Researcher: The target is phosphoserine phosphatase from core chlorophytes.

Target sequence: MGGTVEFKEALRTRLGVMHPSRQAVDKFLADHPHRVTKGIPELVALLKARGQEVFLVSGGFRQIIHPLAESLGIPLSHVFANSILFDHDGRYAGFDESEFTCRSGGKPAAIRHIKEKYGYEEVVMVGDGATDAEARTEGAASLFIGYGGVVVRPGVAAKADWYIMDIQQMIDVLKAAPPANAQ

Starting nanobody, numbered sequentially: QVQLQESGGGLVQAGGSLRLSCAVSGSTPGILKMDWYRQAPGKQRELVASLTINGKTNYADSVKGRFTITRDNAKNTVYLQMNSLKPEDTAVYYCHALQWRVVSSGRLGSYWGQGTQVTVSS

Modelled complex:
Amino acid sequence: MGGTVEFKEALRTRLGVMHPSRQAVDKFLADHPHRVTKGIPELVALLKARGQEVFLVSGGFRQIIHPLAESLGIPLSHVFANSILFDHDGRYAGFDESEFTCRSGGKPAAIRHIKEKYGYEEVVMVGDGATDAEARTEGAASLFIGYGGVVVRPGVAAKADWYIMDIQQMIDVLKAAPPANAQ
Amino acid sequence: QVQLQESGGGLVQAGGSLRLSCAVSGSTPGILKMDWYRQAPGKQRELVASLTINGKTNYADSVKGRFTITRDNAKNTVYLQMNSLKPEDTAVYYCHALQWRVVSSGRLGSYWGQGTQVTVSS
Repeated sequence: MGGTVEFKEALRTRLGVMHPSRQAVDKFLADHPHRVTKGIPELVALLKARGQEVFLVSGGFRQIIHPLAESLGIPLSHVFANSILFDHDGRYAGFDESEFTCRSGGKPAAIRHIKEKYGYEEVVMVGDGATDAEARTEGAASLFIGYGGVVVRPGVAAKADWYIMDIQQMIDVLKAAPPANAQ
Repeated sequence: QVQLQESGGGLVQAGGSLRLSCAVSGSTPGILKMDWYRQAPGKQRELVASLTINGKTNYADSVKGRFTITRDNAKNTVYLQMNSLKPEDTAVYYCHALQWRVVSSGRLGSYWGQGTQVTVSS
């Protein structure tokens, strides 16, 4: 896939063929409860206890991501993902083209926005995919931690500053680090 | 907090070598990455070399093959070996550490040394 236009058009074509109704999305979510990677709830709880903000930046849909965010205690204002739109009859009406993640380069763009809005200078990206690795670029993520615990992707591993097989590896480093208010 | 103390700078002839040291002290657990940056007068600070928690190294294209970043865990010290020095390498060199610790406003721990001057004469 090349360029922003090609990515957005691919997304538009996929959704246009599917024509997912609100009822079909609701049924899919009811039939496929979220699975949270082992260690993620503890990692998020630890980060929050240390005053660190957690953001979810995903090429997936908010309909899928929002329940996960809520279960982890992540405010929905910290979620950047795609949105399926429906008309008042519950029929597919497109997707929200204003979302960062509907286009190529969306994850770096979302991170730059987060840094500007909240005043962060350093951001760590954690992910398992090529678009997560691509977020490590000028003005966006300062460091990319690649996760290979479900599947190892050699191209992602090669790009990662730290490639982990188990979320506990991150938890151990954080527990060893001083808390925010430590002298 | 993390304290970083650079040493080893100085004046050297073109083609010569220097080794910079960065002594790391304080609350050091959780450091994910150590870097060397440099800043020439009137220029923006640029990344020269980095070393991550997994031992992965990265170098600016301008120094590849000439500079080597290493770490001695027993001494809590990071080194930058600089060979085949050129006048263009003249700058203040800064050690930098990125720690997975939130110090204020949701920020990670980012710590800088005071810098050490490297001057390469032609």

Modeller: Every structure and binding outcome here is computed rather than measured.

Researcher: How does S105M+R107K look for binding?

Modeller: Unremarkable, with predicted binding about unchanged. In the binder's CDR3, methionine rests against target Y120, which S105 only grazes, while lysine at 107 trades Y120 for target E121. Binder G106 gains backbone hydrogen bonds, but binder K33 leaves target L143. Gains and losses may cancel, and the starting design remains the reference.

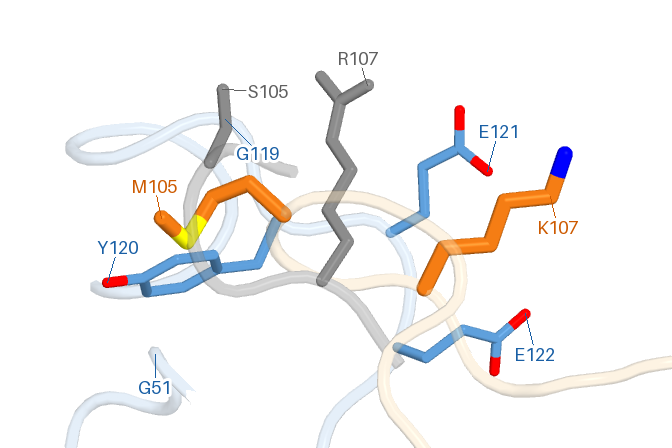
S105M+R107K near target Y120, E121 and E122, with old side chains gray, new ones orange and target residues blue. Here and below, any dashes link polar atoms that lie close in one sampled model; the description keeps to bonds found in a majority of the models.

Researcher: Compare N58R+R107K with the reference: which binds more tightly?

Modeller: The variant, by a large predicted margin. In CDR2, N58 hardly reaches target D161, whereas arginine forms a salt bridge with it and a hydrogen bond to the target's K159 backbone, despite the like charge of target R136 nearby. Binder K107 also forms a salt bridge, with target E121. Pairing positive side chains with these acids plausibly drives the gain, and both substitutions enter the reference.

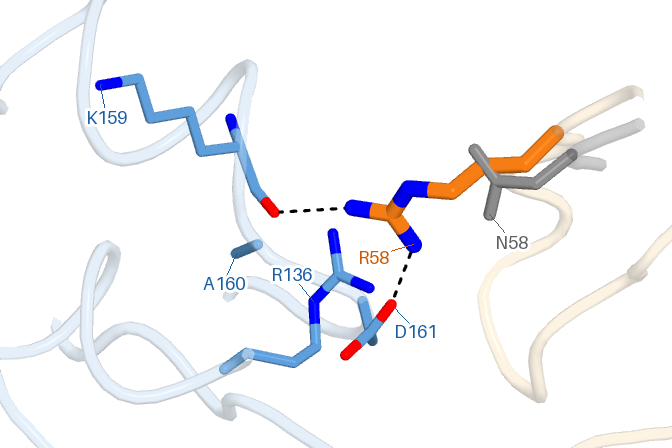
N58R beside target R136, K159 and D161.

Researcher: Describe how G30K+R101S binds compared with the reference.

Modeller: It is predicted to bind far more weakly, with no reliable placement on the target. In the reference, CDR1's G30 lies close to target V173 and A177, and CDR3's R101 rests against target P178. Lysine may crowd the first site, or serine may be too short for the second. Both are discarded.

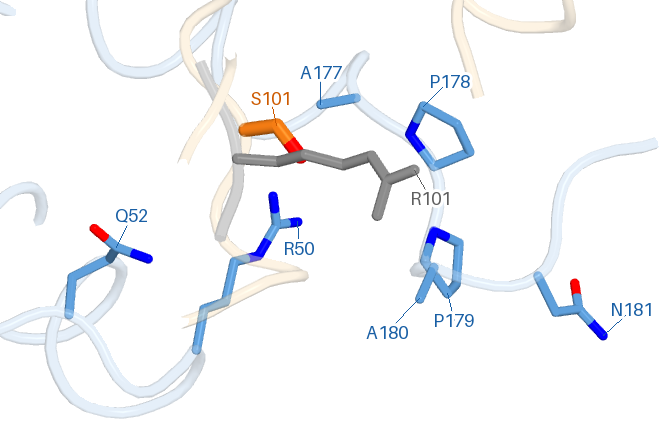
R101S near target P178, P179 and N181.

Researcher: Should W100N+R101F be avoided?

Modeller: Yes, predicted binding drops sharply, and no dependable pose emerges. CDR3's W100 normally sits among target L47, I145, M170 and L174. Small, polar asparagine seems a poor match for that hydrophobic pocket, although replacing binder R101 beside target P178 could also contribute. The reference stays.

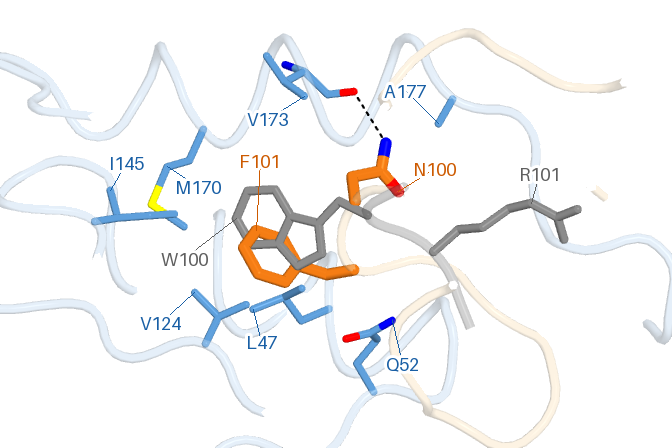
W100N+R101F with target L47, Q52, I145 and M170.

Researcher: Classify the effect of V102S+G106K on affinity: enhancing, neutral or detrimental?

Modeller: Enhancing, in the prediction. At CDR3 position 102, valine's contact with target G51 and Q52 gives way to a serine hydrogen bond with the target's R50 backbone. At 106, where glycine makes little contact, lysine lies along target G119 and Y120 and hydrogen bonds to the backbone of Y118 and E121. Exposed backbone seems to suit these polar residues, and the pair joins the reference.

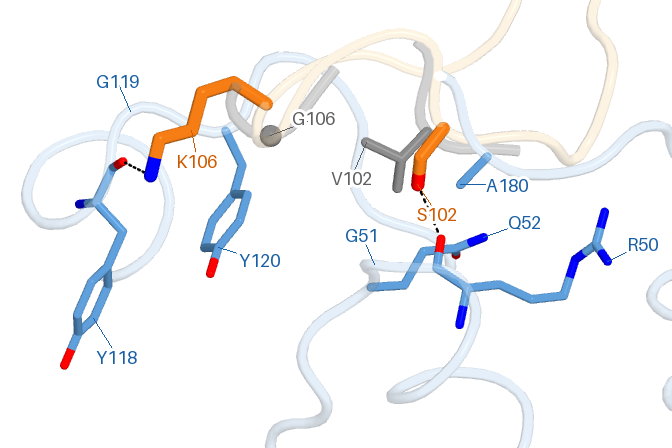
V102S+G106K near target R50, Y118, G119 and Y120.

Researcher: How does P29S+T52S compare with the reference in affinity?

Modeller: It matches the reference closely in predicted affinity. Serine at CDR1 position 29 keeps proline's contact with target A176 and adds a hydrogen bond to its backbone. Serine at CDR2 position 52 retains the hydrogen bond to the target's D161 backbone but loses threonine's packing there. These small changes may offset each other, and neither is kept.

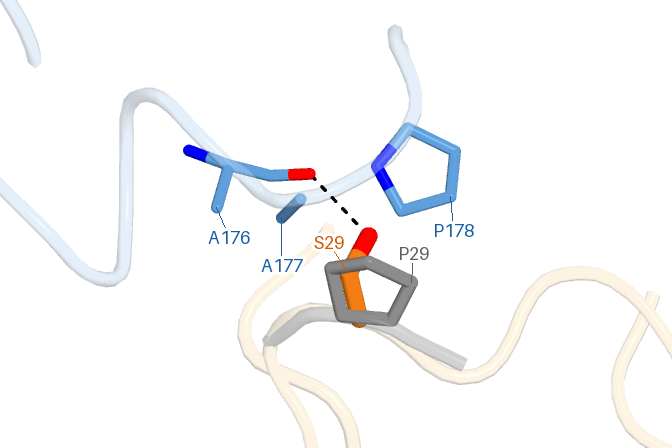
P29S beside target A176, A177 and P178.

Researcher: What is the binding outlook for R101G+K106R?

Modeller: Poor; predicted binding deteriorates greatly. Glycine at 101 gives up arginine's packing against target P178 and its hydrogen bond to the P179 backbone. Arginine at 106 preserves the charge but loses lysine's hold on target Y118 through E121. Binder K107 also loses its salt bridge, suggesting a wider disturbance of CDR3. The reference stands.

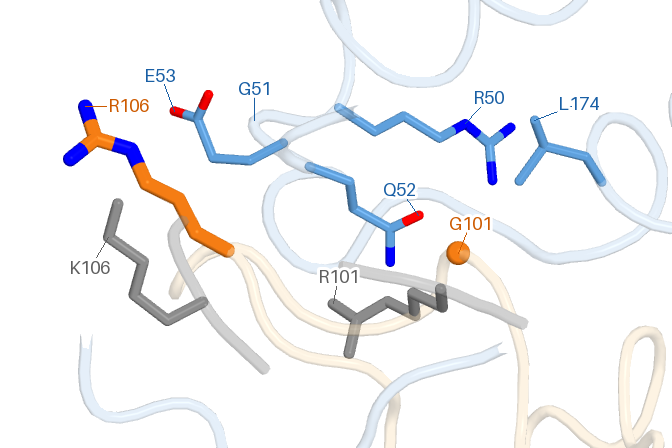
R101G+K106R near target R50, Q52 and E53, with the old binder laid onto the new pose.

Researcher: Which binds more tightly, K56R+L98P or the reference?

Modeller: The reference is predicted to, by far; the variant finds no convincing pose and is dropped. CDR2's K56 normally hydrogen bonds to the backbone of target A158 and A160, and CDR3's L98 leans on target E122. Proline could distort the base of CDR3, or arginine could miss lysine's geometry, but the effects cannot be separated.

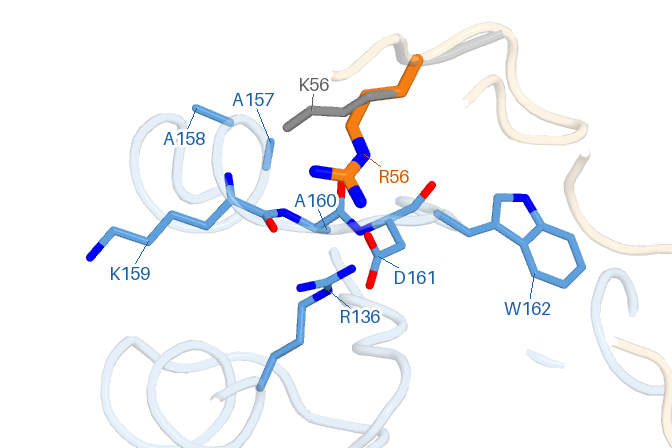
K56R near target A158, A160 and D161, with the variant laid onto the earlier design's pose.

Researcher: Describe the binding of L98N+K106F relative to the reference.

Modeller: It is much weaker in the prediction, with no trustworthy pose, so the reference is unchanged. Asparagine removes the leucine that meets target E122, and phenylalanine has no side-chain donor for the target's Y118 backbone. Either loss might unsettle CDR3.

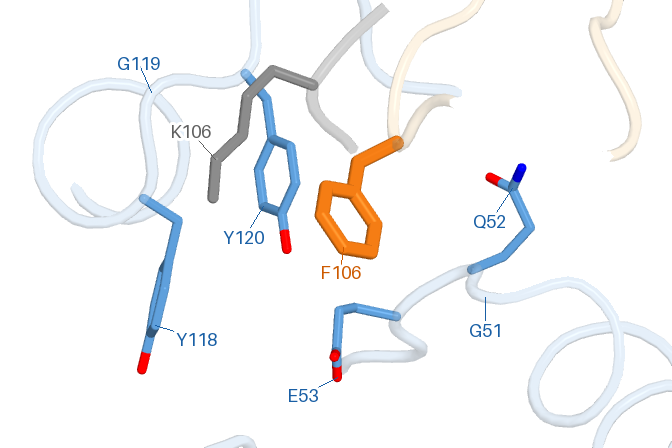
K106F near target Y118, G119 and Y120.

Researcher: Is R58N+L108Y one to avoid?

Modeller: Yes, predicted binding falls steeply, and neither substitution is kept. Restoring asparagine at 58 removes the salt bridge to target D161 and the hydrogen bond to the K159 backbone. Tyrosine at CDR3 position 108 keeps leucine's contact with target E122 and adds V124 and Q52, but binder W100 loses its own hydrogen bond to Q52. This fits an important role for R58, though tyrosine may share the blame.

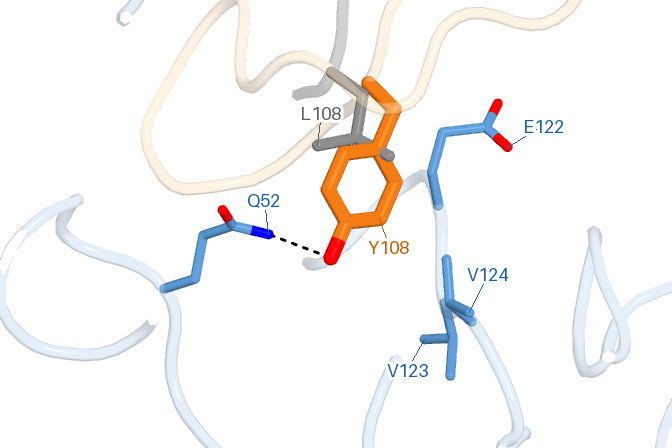
L108Y beside target Q52, E122 and V124.

Researcher: Is W100L+K106G enhancing, neutral or detrimental?

Modeller: Strongly detrimental, by prediction, with no credible pose. Leucine is hydrophobic, but it is smaller than tryptophan and lacks a side-chain donor for target Q52. Glycine removes lysine's reach to target Y118. Since earlier designs dock well with G106, losing W100 is the likelier cause. The reference keeps both residues.

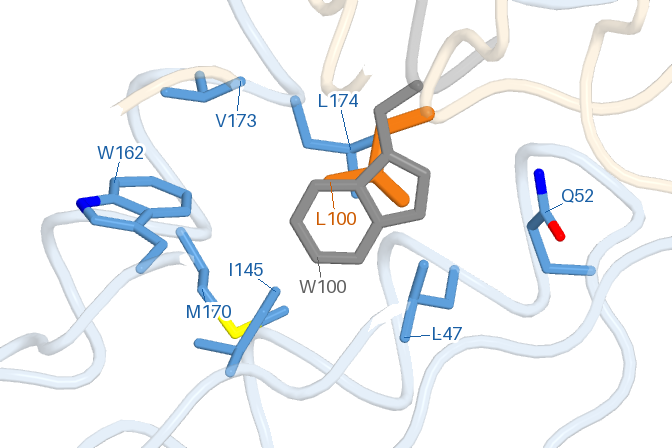
W100L among target L47, I145, M170 and L174.

Researcher: Where does N54G+S105N stand against the reference in affinity?

Modeller: It outperforms the reference in predicted affinity and replaces it. In CDR2, N54 rests on target W162, whereas glycine makes a backbone-to-backbone hydrogen bond with target D161. Binder K56 now lies against D161 too, while binder L32 leaves W162. Glycine's flexibility may let the loop settle closer. N105, like the serine before it, only skims the target, though its contribution is not isolated.

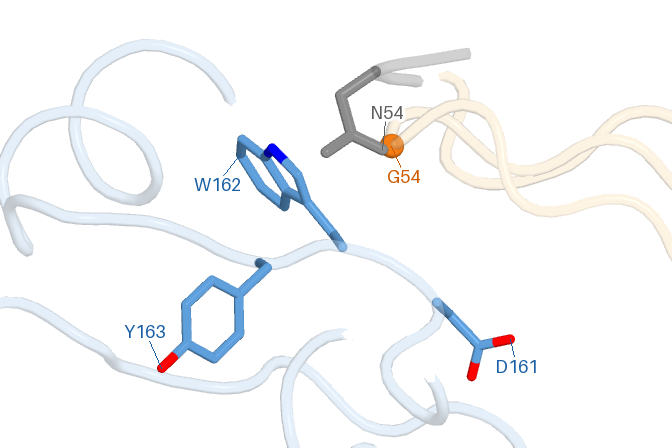
N54G beside target D161, W162 and Y163.

Researcher: How does K56V+V103Q look for binding?

Modeller: Unfavorable; predicted binding declines, and the reference stays. Valine at 56 still touches target D161 but cannot supply lysine's hydrogen bond to the A158 backbone. Binder W100 also loses contact with target I145. CDR3 position 103 only brushes target N181 with either residue, so the missing lysine is the more plausible cause.

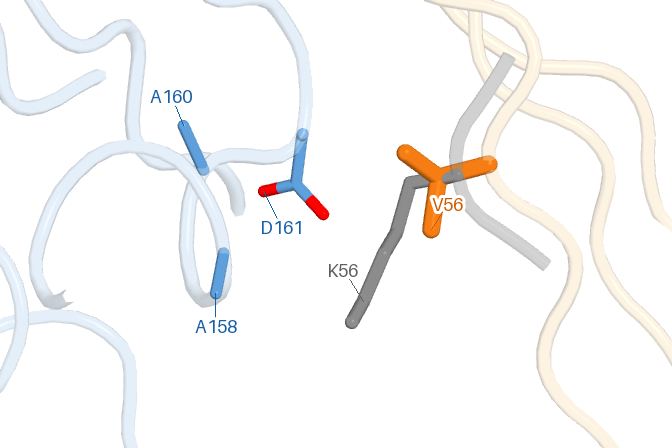
K56V near target A158, A160 and D161.

Researcher: Between G30R+S104R and the reference, which is the tighter binder?

Modeller: The reference, by a wide predicted margin, so it is retained. Arginine at 30 presses against target V173 and L174, while arginine at CDR3 position 104 gains only a glancing contact with target R50. The pose shifts, pulling binder Q99 and R101 off target P178. As with G30K, a long side chain may crowd this spot, though neither variant changes position 30 alone.

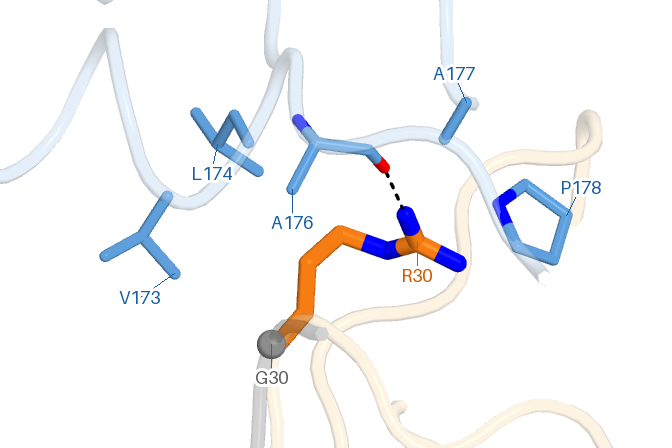
G30R near target V173, L174 and A177.

Researcher: Describe how S102L+V103Q binds compared with the reference.

Modeller: It is expected to bind about as the reference does and is not adopted. Leucine exchanges serine's hydrogen bonds to target R50 and N181 for packing against G51 and Q52, and Q103 makes no lasting contact. Position 102 apparently accepts either kind of interaction. Binder K107 loses its salt bridge without an evident penalty, so that bridge may be dispensable.

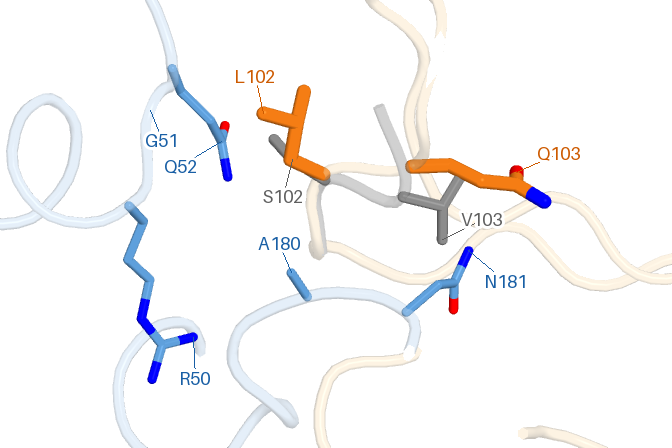
S102L+V103Q near target R50, G51, Q52 and N181.

Researcher: Should S102G+L108P be avoided?

Modeller: Yes, predicted binding drops, and the reference holds. Glycine loses serine's hydrogen bonds without offering the packing that leucine does, and proline at 108 gives up contact with target E122. Binder W100, R101 and K107 also lose contacts, so the pair may alter the shape of CDR3.

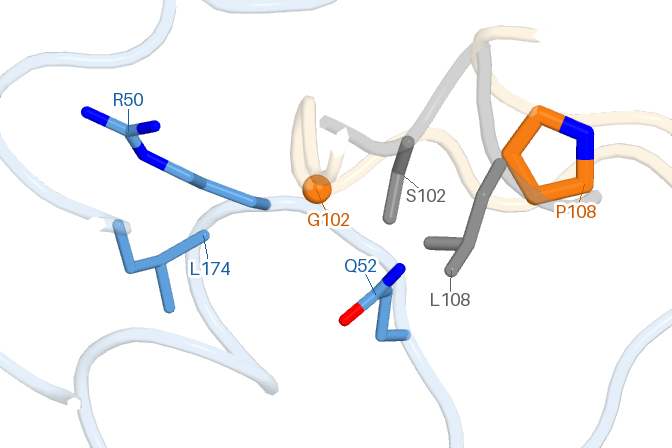
S102G+L108P near target R50, Q52 and L174, with the old binder laid onto the new pose.

Researcher: Which design is best overall?

Modeller: The one carrying N54G+N58R+V102S+S105N+G106K+R107K. It has a confidently modelled interface and is predicted to bind far better than the starting nanobody.

Final sequence: QVQLQESGGGLVQAGGSLRLSCAVSGSTPGILKMDWYRQAPGKQRELVASLTIGGKTRYADSVKGRFTITRDNAKNTVYLQMNSLKPEDTAVYYCHALQWRSVSNKKLGSYWGQGTQVTVSS

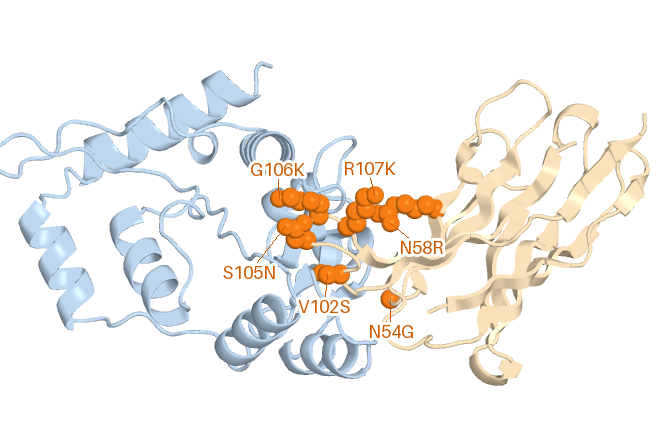
The whole final complex, with the target pale blue, the binder pale orange and side chains that differ from the start as orange spheres.

Researcher: What does this target want from a binder?

Modeller: Because substitutions come in pairs, individual roles are inferred. The predictions favor a large aromatic anchor, binder W100, in the pocket of target L47, I145, M170 and L174, with R101 beside it against target P178.

In CDR2, they favor arginine at 58 for the salt bridge to target D161, lysine at 56 to reach the target's A158 backbone, and glycine at 54 for a close backbone approach. In CDR3, they favor lysine at 106 along target Y118 to Y120, lysine at 107 beside target E121, and leucines at 98 and 108 against target E122. Position 102 appears to accept a side chain that either hydrogen bonds or packs, and positions 29, 52, 103 and 105 seem to allow some variation.

The predictions argue against shrinking W100, replacing R101, putting long side chains at 30, or introducing proline at 98 or 108. Positive charge alone seems insufficient, since the variants with arginine in place of K56 or K106 are predicted to bind far more weakly. The favored side chains have the length and shape to reach a particular acid or backbone group while leaving the anchor seated.